The site on this carbohydrate-binding module family 14 protein from Nocardia poses a mixed chemical problem: a binder must cover aromatic and other greasy side chains while accommodating the aspartates and backbone polar groups among them. All structures and binding outcomes here are computational estimates, and none has been measured.

The target sequence is MLAGSSSALAAGPGLDVAAFSCPHPDGLFPYPGDVTRYFQCSNNVPTVQRCPDGLNWNPTGQYCDWPASAGAVAGARQR

The starting design, a 68-residue minibinder, is SKLKRAAEELIRFVKENGLSDEEELRRKVHEVVREMRKNGFSPFVITELMEAALSAEALIRFLEKLLQ

Predicted complex (target, then binder):
Amino acid sequence: MLAGSSSALAAGPGLDVAAFSCPHPDGLFPYPGDVTRYFQCSNNVPTVQRCPDGLNWNPTGQYCDWPASAGAVAGARQR
Amino acid sequence: SKLKRAAEELIRFVKENGLSDEEELRRKVHEVVREMRKNGFSPFVITELMEAALSAEALIRFLEKLLQ
């Protein structure tokens, strides 16, 4: 089922959107290897979107969120 | 409405505390986000809220516009 879980076999990091295959025709999906980006799919056409500075993609909530809440690793003192 | 109440509470909190109590700020912002999702707001508008929440003044301005 599609309930916010995404396991898209996307292209590696970088700018190669052409290798990303949309898991569904429409939706927002994590960008592998870069928490500051996400894919937006419209009619099976992916585009790369970027979170505003200081925010990371929250794949569960499907919005750009503070790193501590987006699932980013809290390995440093302050985020 | 619950969205209106959550937004008004967040405005009051930020006017009193600024952004200094990060844990409580995050909880209150996420409550507004949850209510916005229930009311059909797009992920892009919710991301705008999160961007505004990086500044006390911008957050209050965003929320006041939301309540118009």

The binder's second helix lays R26, V29 and H30 against target W66 and V33 against target Y63, with hydrogen bonds from H30 to target D65 and from R37 to the backbone of target G61. Its third helix runs from target L28 across Y63 and C64 to P52. Each variant mutates the template, the best binder so far.

The model suggests that P to V at position 43 leaves affinity about where it was. Valine keeps proline's contact with target L28 and adds W57 and Y63, but binder T47 loses its hydrogen bond to the target C64 backbone. The effects may cancel, and proline stays.

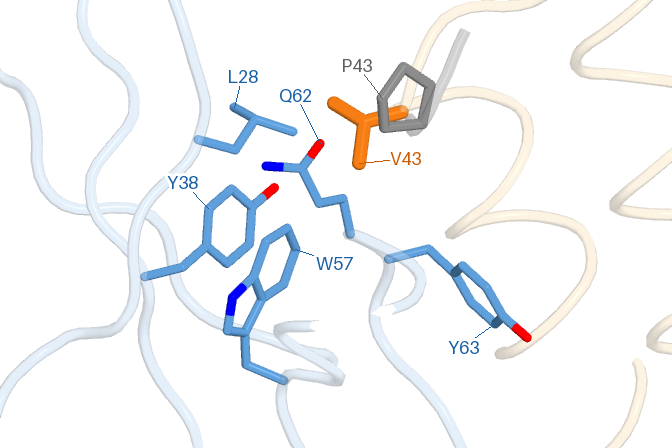
P to V at position 43 near target L28, W57 and Y63, with the old side chain gray, the new one orange and target residues blue. Here and below, any dashes link polar atoms that lie close in one sampled model; only those that persist from model to model count as bonds in the text.

Combining H to Y at position 30, R to D at 37 and F to L at 44 reduces predicted binding. Tyrosine keeps the bond to target D65 and adds one to S69. However, aspartate loses target G61, and leucine only grazes target Y38 where phenylalanine covered L28, Y38 and Q40. Those losses probably outweigh the gain.

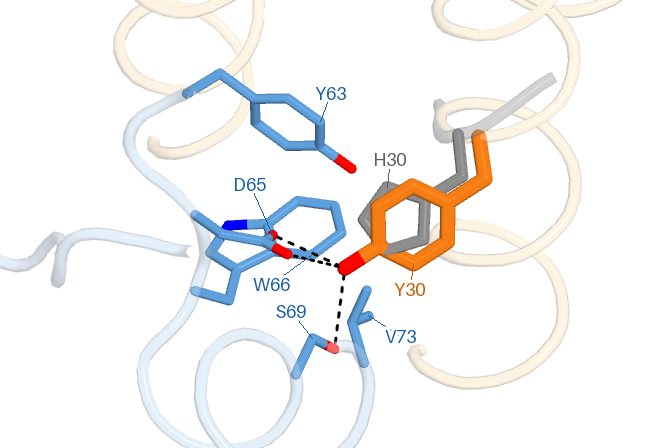
H to Y at position 30, with target D65, W66 and S69.

With V to A at position 29, H to R at 30 and E to Q at 51, the variant seems in the model to bind less strongly than the template. Alanine still meets target W66, and glutamine P52. Arginine gives up histidine's hold on target D65 and W66, making it the likeliest culprit despite a charge that suits aspartate.

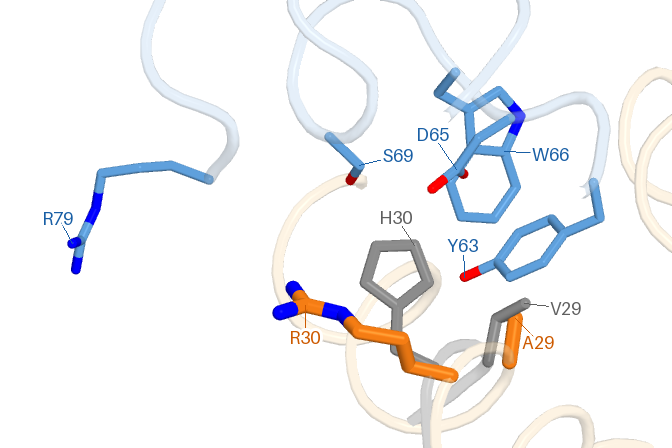
H to R at position 30 and V to A at 29, with target D65 and W66.

Carrying R to L at position 37, I to F at 46, E to I at 51 and L to K at 54, the binder is expected to attach far less firmly. The old side chains met target G61, Y63 and P52 and brushed D53. No reliable binding mode emerges, so I cannot apportion blame.

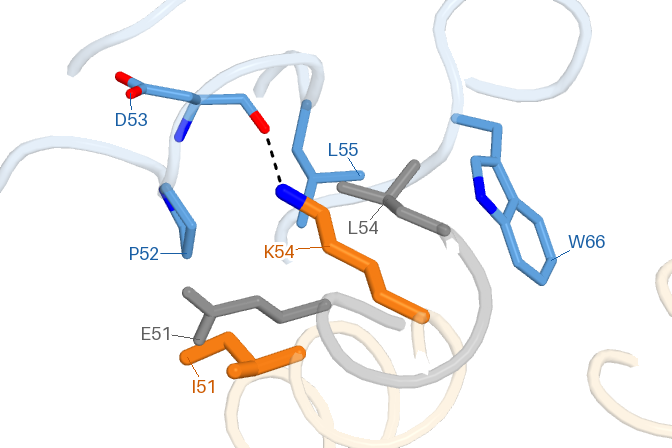
L to K at position 54 and E to I at 51, with target P52, D53 and L55.

When you put V to F at position 29 into the binder, predicted affinity falls. Valine sat against target W66, and with phenylalanine the docking becomes uncertain. Presumably the ring is too large for that space.

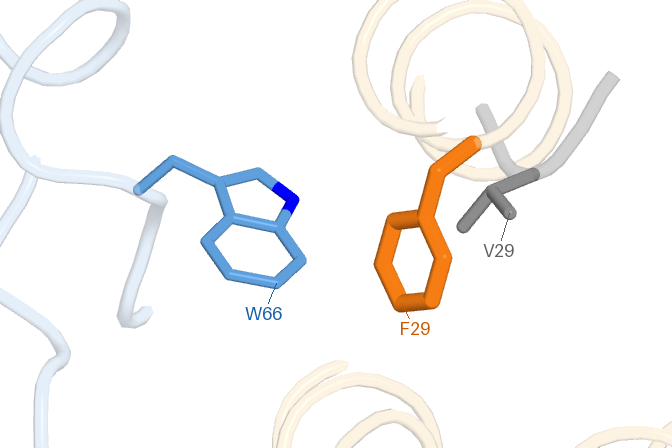
V to F at position 29, with target W66.

For E to A at position 22, R to P at 26, R to E at 37 and E to K at 51, computed affinity is diminished. Position 22 stays off the target, proline still touches target W66 and lysine P52, but glutamate loses the G61 bond. Binder H30 and L54 gain some packing, while T47 lets go of target P52 and C64. Proline may be distorting the helix.

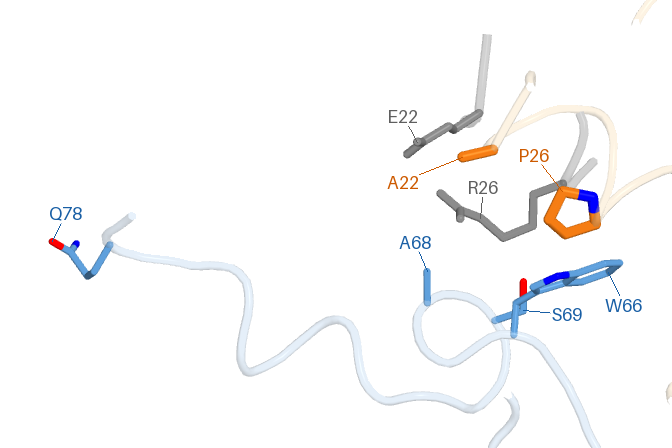
R to P at position 26 and E to A at 22, with target W66 and S69.

The model suggests that L to I at position 54 leaves affinity essentially unchanged. Leucine only skims target D53, L55 and W66, and isoleucine makes no lasting contact, so there is apparently little to lose. The template stands.

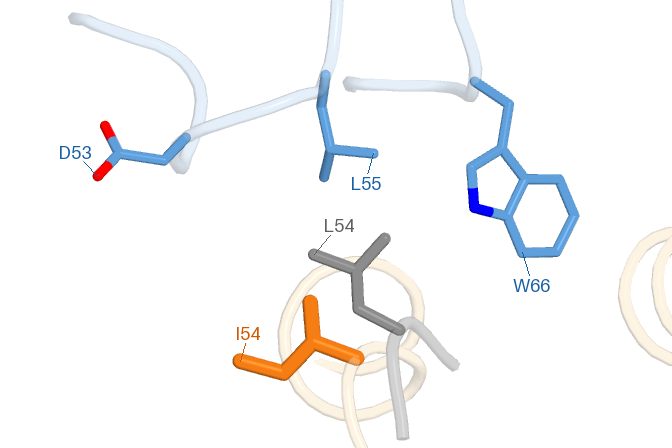
L to I at position 54, with target D53, L55 and W66.

What L to V at position 25, R to V at 26, V to Y at 33 and E to I at 51 do, basically, is cut predicted binding sharply. Positions 26, 33 and 51 previously met target W66, Y63 and P52, but the variant cannot be placed with confidence. Tyrosine crowding Y63 is one possibility.

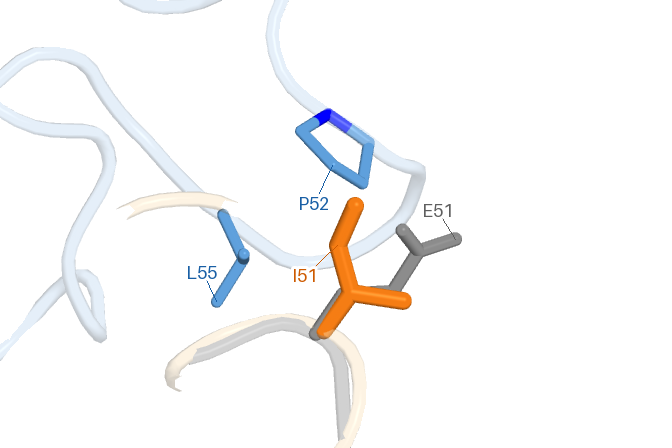
E to I at position 51, with target P52 and L55, the variant laid onto the earlier design's pose.

The variant with L to F at position 25, I to L at 46, E to A at 51 and L to I at 59 appears in the model to bind more strongly. Phenylalanine reaches target W66, which leucine did not. Binder L46 and A51 keep target Y63 and P52, and position 59 stays clear of the interface. The new aromatic contact may help, as may removing an acid near target D53, though neither is isolated. This becomes the template.

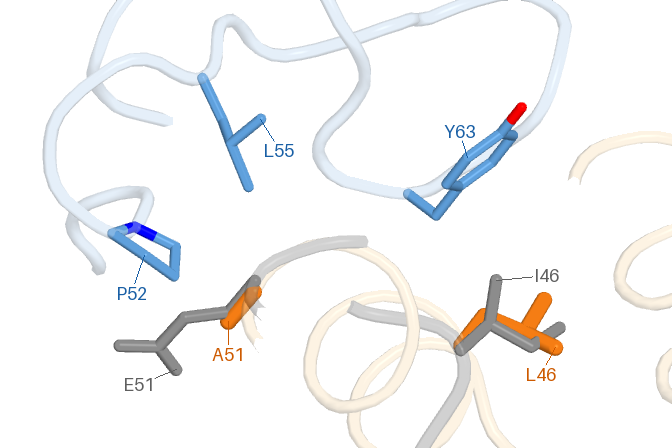
E to A at position 51 and I to L at 46, with target P52 and Y63.

Carrying R to Y at position 26, V to M at 33 and A to Y at 51, the binder is predicted to attach much less firmly. All three put bulky side chains where the template already meets target W66, Y63 and P52. Crowding is plausible, but there is no trustworthy pose to confirm it.

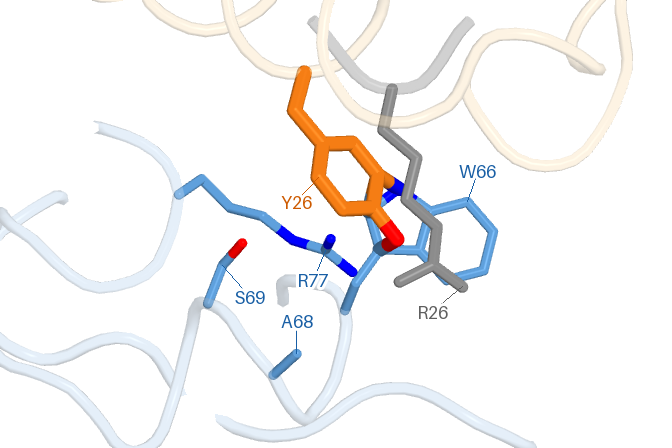
R to Y at position 26, with target W66 and S69.

When you introduce R to E at position 37, P to L at 43, F to V at 44 and L to Y at 46, modelled affinity falls steeply. These positions held target G61, L28, Q40 and Y63, respectively. Glutamate cannot donate arginine's hydrogen bond, but with the docking unresolved, the cause stays open.

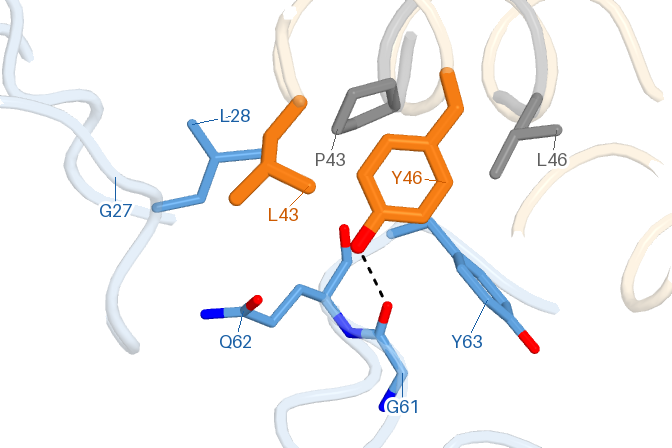
P to L at position 43 and L to Y at 46, with target L28 and Y63.

For T to M at position 47, computed affinity is greatly diminished. Threonine sat on target P52 and C64 and hydrogen-bonded to the C64 backbone. Methionine keeps C64 and reaches Y38, W57 and Y63, but loses P52 and the bond. Binder A53 gains target W66, while binder M50 and A51 leave D65 and P52. Since the position 43 variant shed the same bond at no apparent net cost, I suspect the longer side chain also unseats the helix.

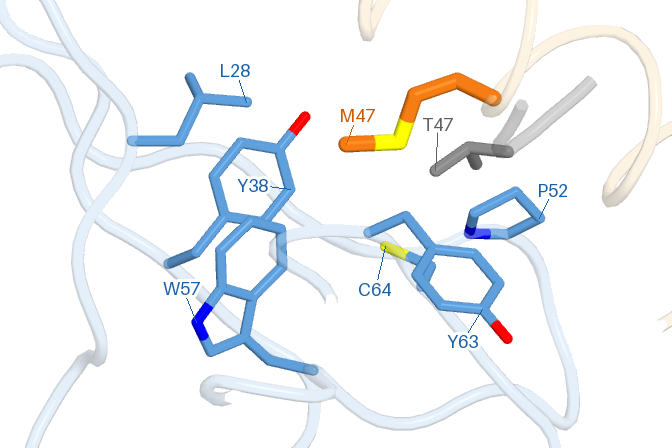
T to M at position 47, with target Y38, P52, W57, Y63 and C64.

The model suggests that R to L at position 26, R to T at 37 and P to N at 43 leave affinity far lower. The original residues touched target W66, G61 and L28. Threonine may be too short to reach G61, though no dependable pose is available to check.

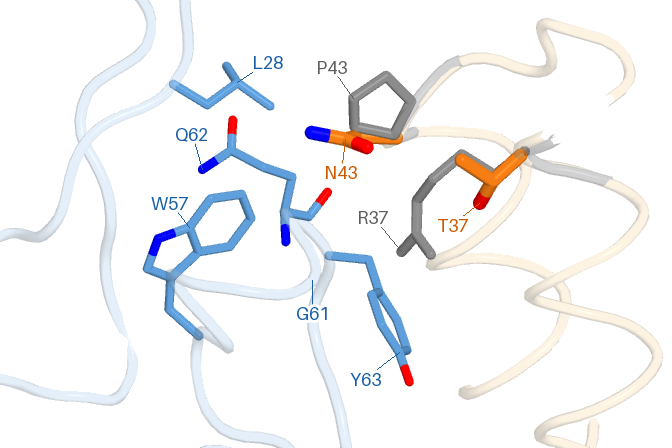
P to N at position 43 and R to T at 37, with target L28 and G61, the variant laid onto the earlier design's pose.

What L to Q at position 54 does is boost predicted binding. Leucine hardly touched target D53, whereas glutamine hydrogen-bonds to its backbone. A polar side chain seems to suit this edge, and the mutation joins the template.

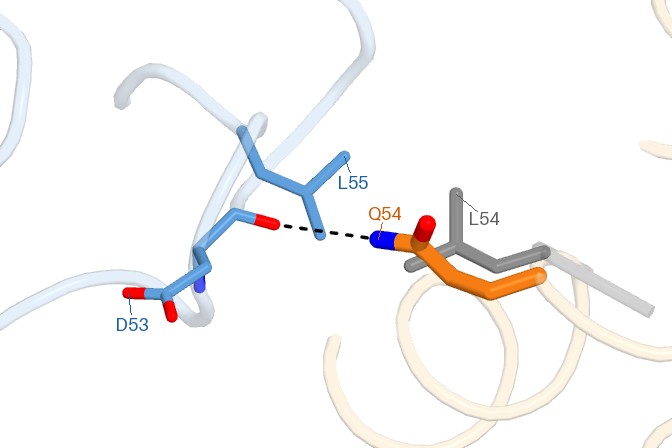
L to Q at position 54, with target D53 and L55.

With K to R at position 28, R to K at 37 and Q to R at 54, the variant seems by computation to bind more strongly than the template. Binder position 28 stays off the target. Lysine keeps the bond to target G61 and adds packing on Y63. Arginine loses glutamine's bond and only brushes target D53, though its charge may compensate. The contacts do not settle the credit, and all three carry forward.

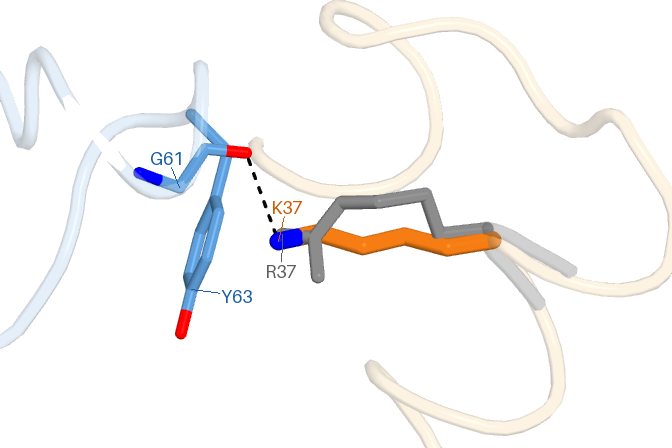
R to K at position 37, with target G61 and Y63.

Carrying R to I at position 26, T to I at 47 and A to V at 51, the binder is expected to attach less firmly. Positions 26 and 51 still meet target W66 and P52, and binder A53 picks up W66. I47 adds target Y63 but has no hydroxyl for the C64 backbone, a plausible cost. The template is kept.

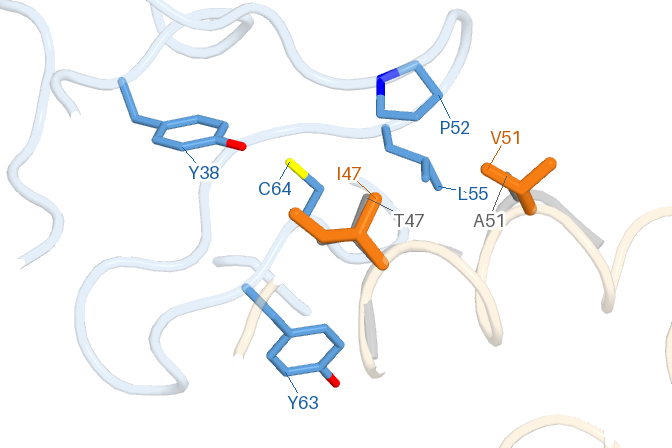
T to I at position 47 and A to V at 51, with target P52, Y63 and C64.

The best design, predicted to bind far better than the start and with a confidently modelled interface, carries F25, R28, K37, L46, A51, R54 and I59: SKLKRAAEELIRFVKENGLSDEEEFRRRVHEVVREMKKNGFSPFVLTELMAAARSAEAIIRFLEKLLQ

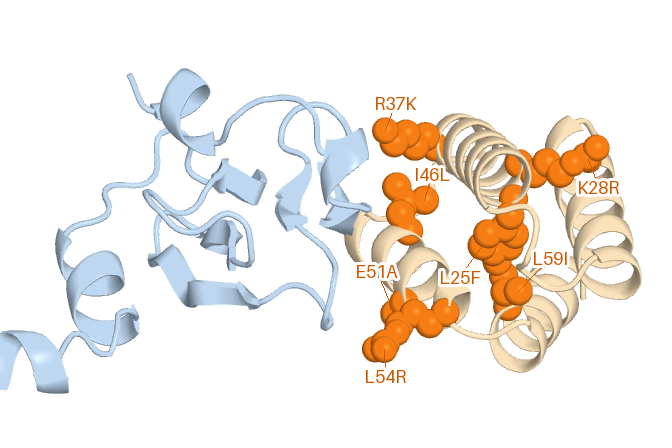
The final complex, with the target pale blue, the binder pale orange and side chains that differ from the start as orange spheres.

The predictions favor surrounding target W66 with binder F25, R26, V29, H30 and M50, and covering target Y63 with the aliphatic V33, L46 and M50. Around that core they favor well-placed hydrogen bonds: binder H30 to target D65, a long basic residue at 37 to the G61 backbone, and T47 to the C64 backbone. Binder position 43 takes proline or valine against target L28, alanine suits 51 against target P52, and glutamine or arginine suits 54 beside target D53.

The clearest things to avoid are phenylalanine at 29 and methionine at 47, each tested alone. Acidic or uncharged residues at 37, larger ones at 33, aromatics at 46 and replacements for R26 also look unfavorable, though only in combinations.